# Fitting a minibinder to the helper ATPase IstB

A phenylalanine on a target helix, wrapped by nonpolar side chains of the starting binder, is the landmark of this site. Beside it lies a strand that pairs with the binder's backbone. The target is IstB, the helper ATPase of a bacterial IS21-like element.

Target sequence: MNTLKSRLRNFKLSGIFNSLEERLSYAKEKSLSYVELLELLMEDEYINRNNNSFKKRYARAKFPAHKTFEDFDLTFQPSIDKRVINDCLTCNFIREKKNIVFIGNPGTGKTHLSIAISLKALMKGFKVLFTPVSEMLQALNAAKADNSYYQKIDYYLTPDLLILDELGFKKLPGYSADDFFEIISKRYEKGSLIVTTNKAFEQWGDIFADNVLAAAILDRIVHYSNVIAIKGPSYRAKDIKKHVK

Starting binder: MLRFDSEREAVDYVEAHDVDPDVLLSIRNPRGNIFQPEPETFRRYMGAVDPDGEDIFVQLARKMLELR

All structures and changes in binding described here are computed, not measured.

The landmark is target Phe201. The binder has 68 residues, and every higher residue number below belongs to the target. Each candidate is built on the current lead and compared with it.

## The paired strands and their flanks

Is the Q36F candidate a poorer binder than the starting design? Yes, it is predicted to be far poorer. Binder Gln36 pairs its backbone with target Val227, rests against Ile228 and hydrogen-bonds to the backbone of Ala229. With phenylalanine, no reliable binding arrangement emerges, perhaps because the ring cannot replace glutamine's polar amide.

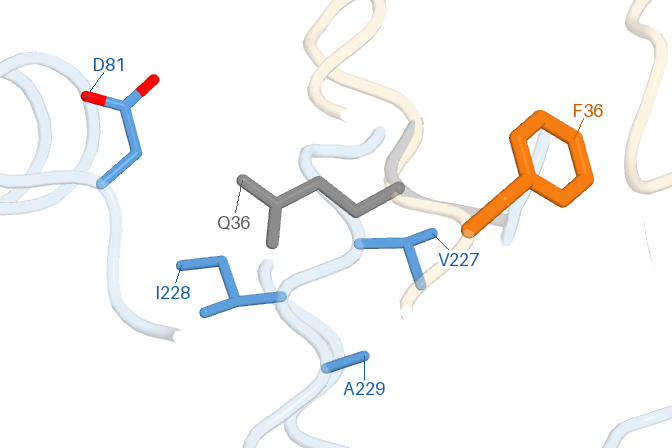
Q36F beside target Val227, Ile228 and Ala229, with the old side chain in gray, the new one in orange and target residues in blue. In every panel, a dashed line is a polar contact in that particular model; only those that persist from model to model count as bonds in the text.

Does R31Y+I34V+P39V reduce binding? No, predicted binding increases, and this becomes the current lead. Binder Tyr31 keeps the backbone hydrogen bond to target Lys98, though it gives up arginine's bond to the His223 backbone. Val34 preserves the strand pairing and adds packing against Asn226, while Val39 has no lasting contact with the target. Elsewhere, binder Asp22 gains a backbone hydrogen bond to Lys231. Valine generally suits strands, but no single edit can take the credit.

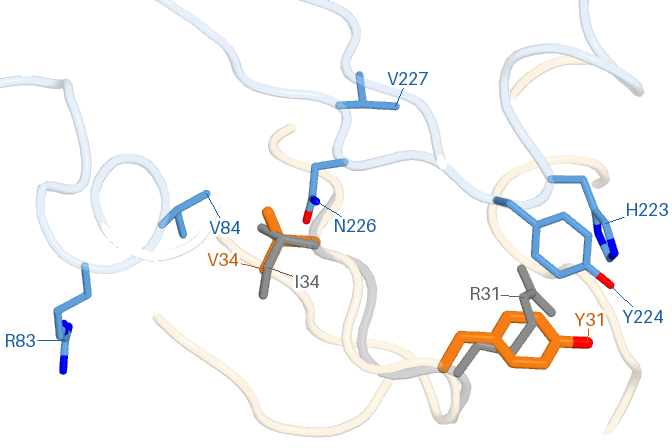
I34V and R31Y near target Val84, His223, Tyr224, Asn226 and Val227.

Is Y31I+E38D+R68Q harmful or helpful to the complex? Very harmful, by prediction. In the current lead, binder Tyr31 leans on target His223, Glu38 forms a salt bridge with Lys231, and Arg68 forms one with Asp206. The candidate cannot be placed with confidence. Shortening one charged side chain and neutralizing another may disturb both bridges.

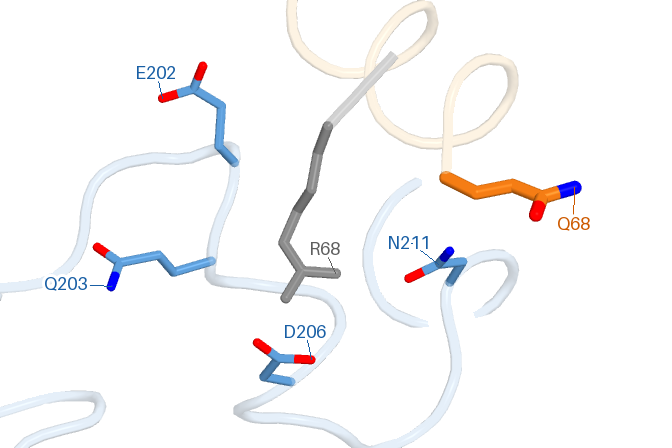
R68Q, overlaid on the earlier design's pose, near target Glu202 and Asp206.

## The helix face and surrounding positions

How does S26Q+F57N change binding? It sharply erodes predicted binding. Binder Ser26 only grazes target Asp81, and Phe57 only brushes Val222 and Ser225. Such light contacts do not explain why the candidate finds no dependable position.

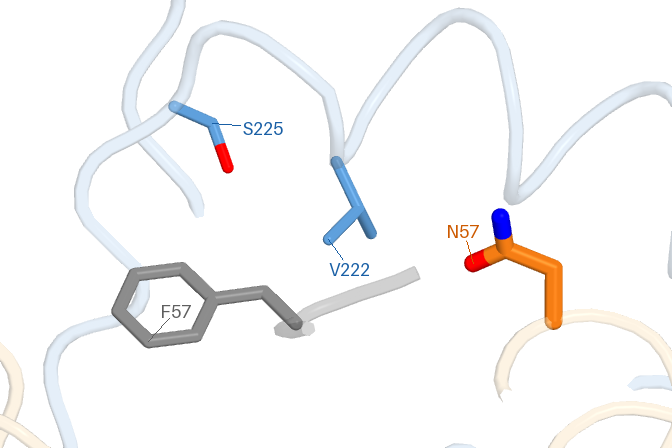
F57N, overlaid on the earlier design's pose, beside target Val222 and Ser225.

Does E38P+F57K+Q59E give a stronger binder, a weaker one or no change? A weaker one is expected, and its placement is uncertain. Proline cannot keep binder Glu38's salt bridge to target Lys231, which may contribute. Lysine also brings a charge to where Phe57 skims Val222, while Gln59 has no regular target contact to lose.

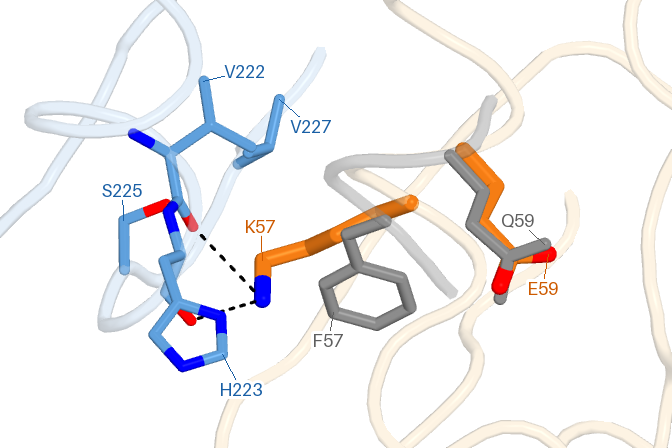
F57K and Q59E with target Val222, His223, Ser225 and Val227.

Is D55H+V58L+L65E predicted to be the better binder? No, it is predicted to be far worse. Binder Asp55 hydrogen-bonds to target His223, Val58 fits against Asp219, Val222 and His223, and Leu65 covers Trp204, Ala214 and Ala215. No trustworthy complex results from the edits. Putting glutamate on leucine's nonpolar patch is a plausible cause, though the other edits may share the blame.

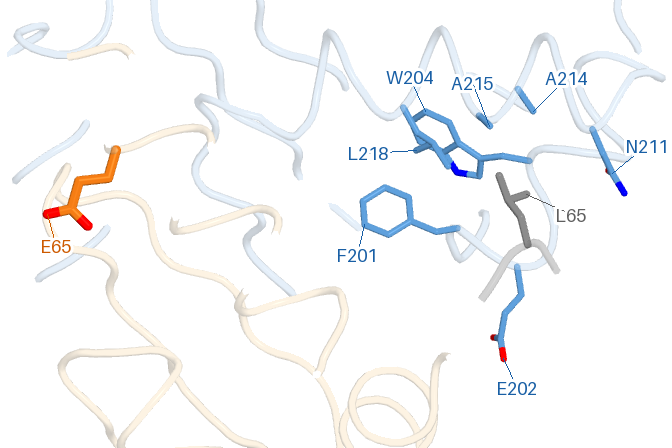
L65E, overlaid on the earlier design's pose, among target Trp204, Ala214, Ala215 and Leu218.

Is D12E+G53D+E54P a poorer binder than the current lead? No, it is predicted to be better, and all three edits carry forward. None of these binder positions touches the target consistently, before or after, so contacts leave the gain unexplained. Replacing glycine and adding proline might stiffen the loop leading to binder Asp55.

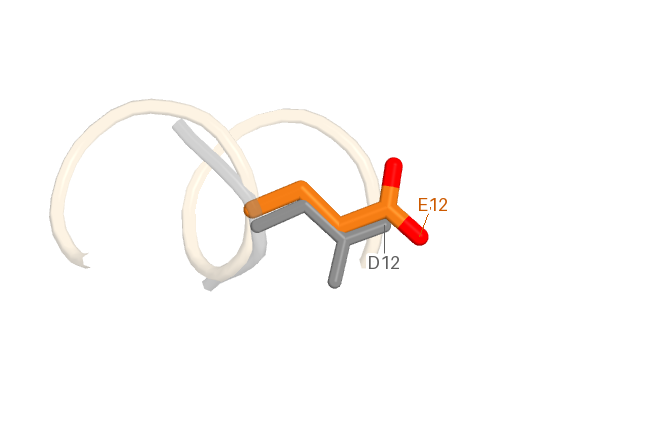
D12E on the binder, with no target residue close enough to be drawn.

Does F57N alone reduce binding? No, predicted binding holds about level, and the current lead stays. Binder Asn57 trades phenylalanine's glancing contacts for a hydrogen bond to the backbone of target Ser225. The new bond may only just repay the cost of taking polar groups out of water.

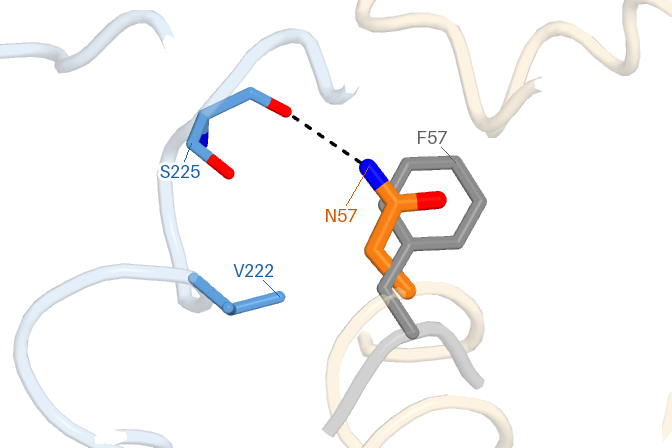
F57N next to target Val222 and Ser225.

## Across the strands, loops and helices

Is Y31T+F57M+R62N harmful or helpful? It is computed to be harmful. Binder Thr31 retains the backbone bond to target Lys98 but loses tyrosine's packing against Tyr224. Met57 makes as little contact as phenylalanine does. Asn62 gives up arginine's salt bridge with Asp219 and merely grazes Ala215. The lost ring contact, the lost charge pair or both could account for the decline.

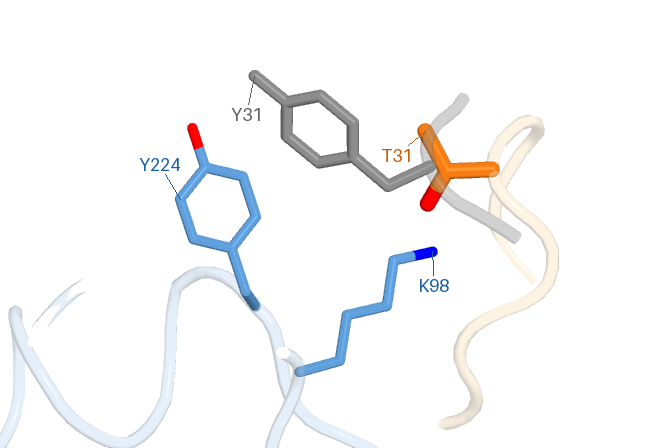
Y31T with target Lys98 and Tyr224.

What does V34S+Y45D+M64Q do to binding? It greatly erodes modelled binding, leaving no convincing docked arrangement. In the current lead, binder Val34 sits against target Val84, Met64 lies on Phe201 and Glu202, and Tyr45 just reaches Glu202. More polar side chains probably serve the greasy contacts poorly, and Asp45 may repel Glu202, but these effects cannot be separated.

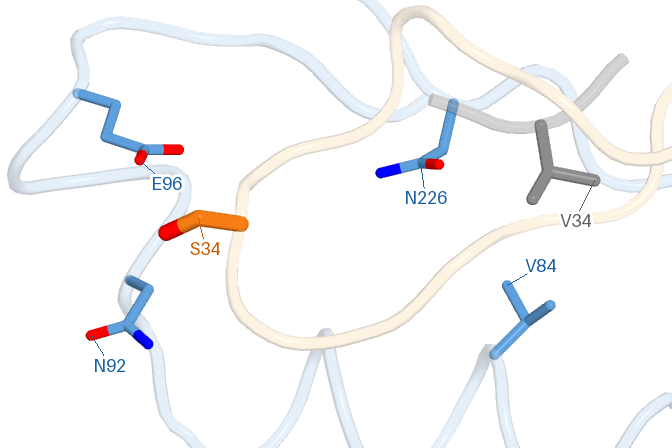
V34S, overlaid on the earlier design's pose, near target Val84 and Asn226.

Where does V34Y+L65F+R68K belong: stronger, weaker or unchanged? Among the predicted weaker binders. Binder Tyr34 maintains the strand pairing, and Phe65 spreads farther than leucine, reaching target Gly205, Asn211 and Leu218. Lys68, however, lacks arginine's salt bridge to Asp206 and its bond to the Glu202 backbone. Binder Asp55 also loses its bond to His223, while Ser26, Glu38 and Ala61 gain contacts. The added contacts apparently fail to offset the costs.

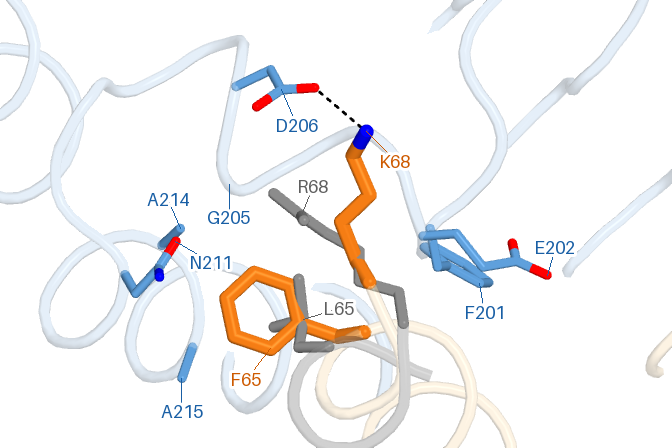
L65F and R68K near target Glu202, Gly205, Asp206, Asn211 and Ala214.

Is R3D+Y31F+F35A predicted to bind better? No, it is predicted to bind far worse, with no settled placement. Binder Arg3 forms a salt bridge with target Asp81, so aspartate would turn attraction into repulsion. Alanine removes the Phe35 ring that lies against Phe201 and Val227. Either seems more disruptive than removing Tyr31's hydroxyl near Tyr224, although none is tested alone.

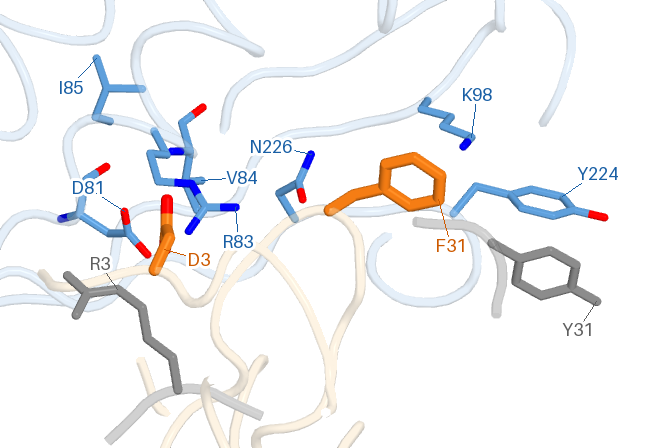
Y31F and R3D, overlaid on the earlier design's pose, with target Asp81, Lys98 and Tyr224.

Is Q36V+A61L a poorer binder than the current lead? Yes, it is expected to be much poorer, and its position on the target is unresolved. Valine, like phenylalanine earlier, lacks the amide that binder Gln36 offers near target Ala229. Leucine may also crowd the spot where the small binder Ala61 meets Leu218.

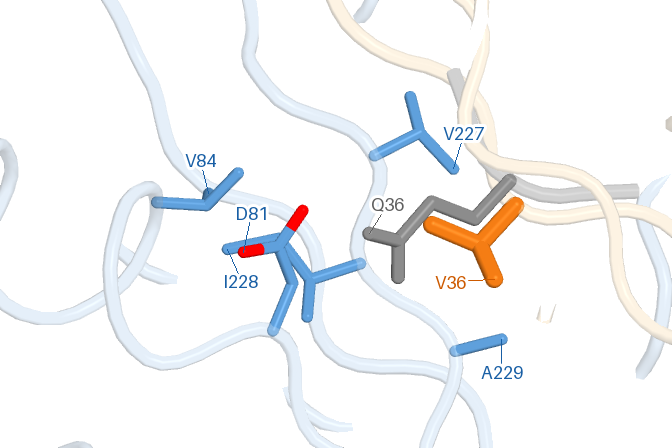
Q36V, overlaid on the earlier design's pose, beside target Val227, Ile228 and Ala229.

## Around target Asp81 and Ser225

Does E7L+S26Q reduce binding? No, computed binding increases, making this the current lead. Where binder Ser26 hardly reaches target Asp81, the longer Gln26 forms a hydrogen bond with it. Position 7 has no persistent target contact as either residue. The new bond is the visible explanation, though an indirect effect of Leu7 remains possible.

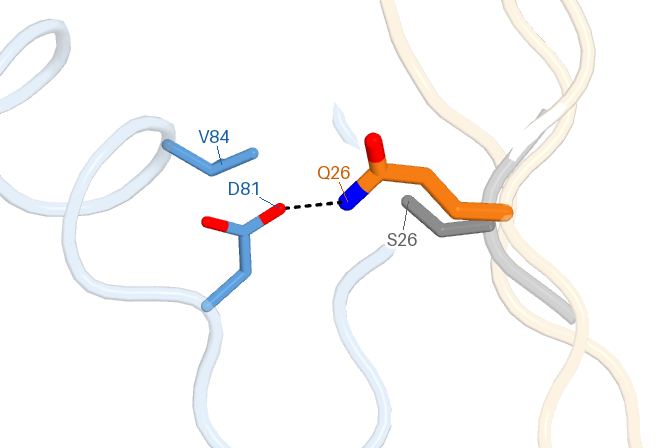
S26Q with target Asp81 and Val84.

Is F57N harmful or helpful on this background? It is predicted to be very helpful, and it is kept. Binder Asn57 replaces phenylalanine's faint contacts with a hydrogen bond to the target Ser225 backbone and packing against Val222. Binder Leu65 gains contact with Leu218, while Val58 loses Val222, and Tyr45 and Met64 lose Glu202.

The same edit is roughly neutral before E7L+S26Q, and S26Q+F57N fares very badly on a still earlier design. The hydrogen bond alone therefore cannot explain the gain, which may depend on how the rest of the binder seats asparagine.

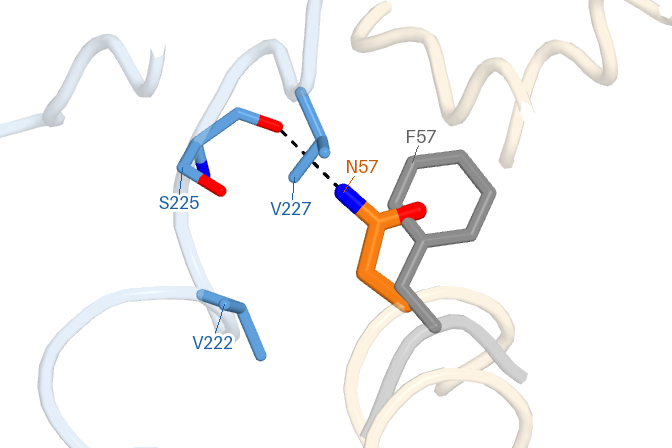
F57N among target Val222, Ser225 and Val227.

## The whole interface

The best design overall carries E7L+D12E+S26Q+R31Y+I34V+P39V+G53D+E54P+F57N. It is predicted to bind far better than the starting design, with a confidently modelled interface.

Final binder: MLRFDSLREAVEYVEAHDVDPDVLLQIRNPYGNVFQPEVETFRRYMGAVDPDDPDINVQLARKMLELR

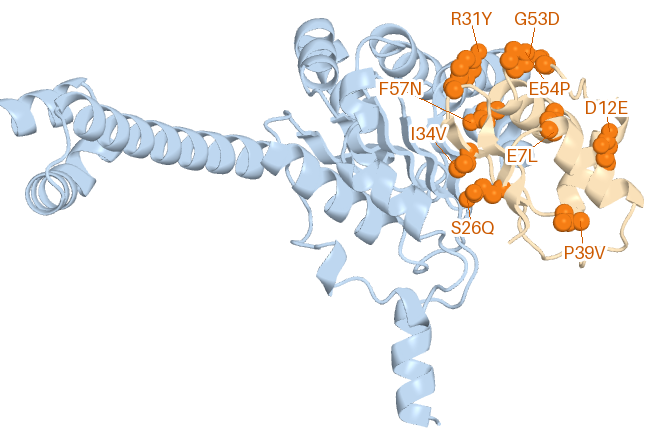
The final complex, with the target in pale blue, the binder in pale orange and side chains that differ from the start as orange spheres.

What does IstB want from a binder? The predictions favor backbone pairing with target Val227 through binder positions 34 and 36. Around it they favor a compact nonpolar residue at 34, phenylalanine at 35 against Phe201, and glutamine at 36 reaching Ala229. On the binder helix, small Ala61 and nonpolar Met64 and Leu65 cover the target patch around Phe201, Trp204 and Leu218.

The favored design surrounds this core with polar partners: binder Arg3 and Gln26 for target Asp81, Glu38 for Lys231, Asp55 for His223, and Arg62 for Asp219. Binder Tyr31 offers a ring to Tyr224, and Asn57 suits the Ser225 backbone, though its benefit depends on the surrounding sequence.

The predictions argue most directly against replacing Gln36 with a nonpolar residue. Combined edits also caution against breaking salt bridges, shrinking Phe35, enlarging Ala61, or putting strongly polar side chains at 34, 64 and 65.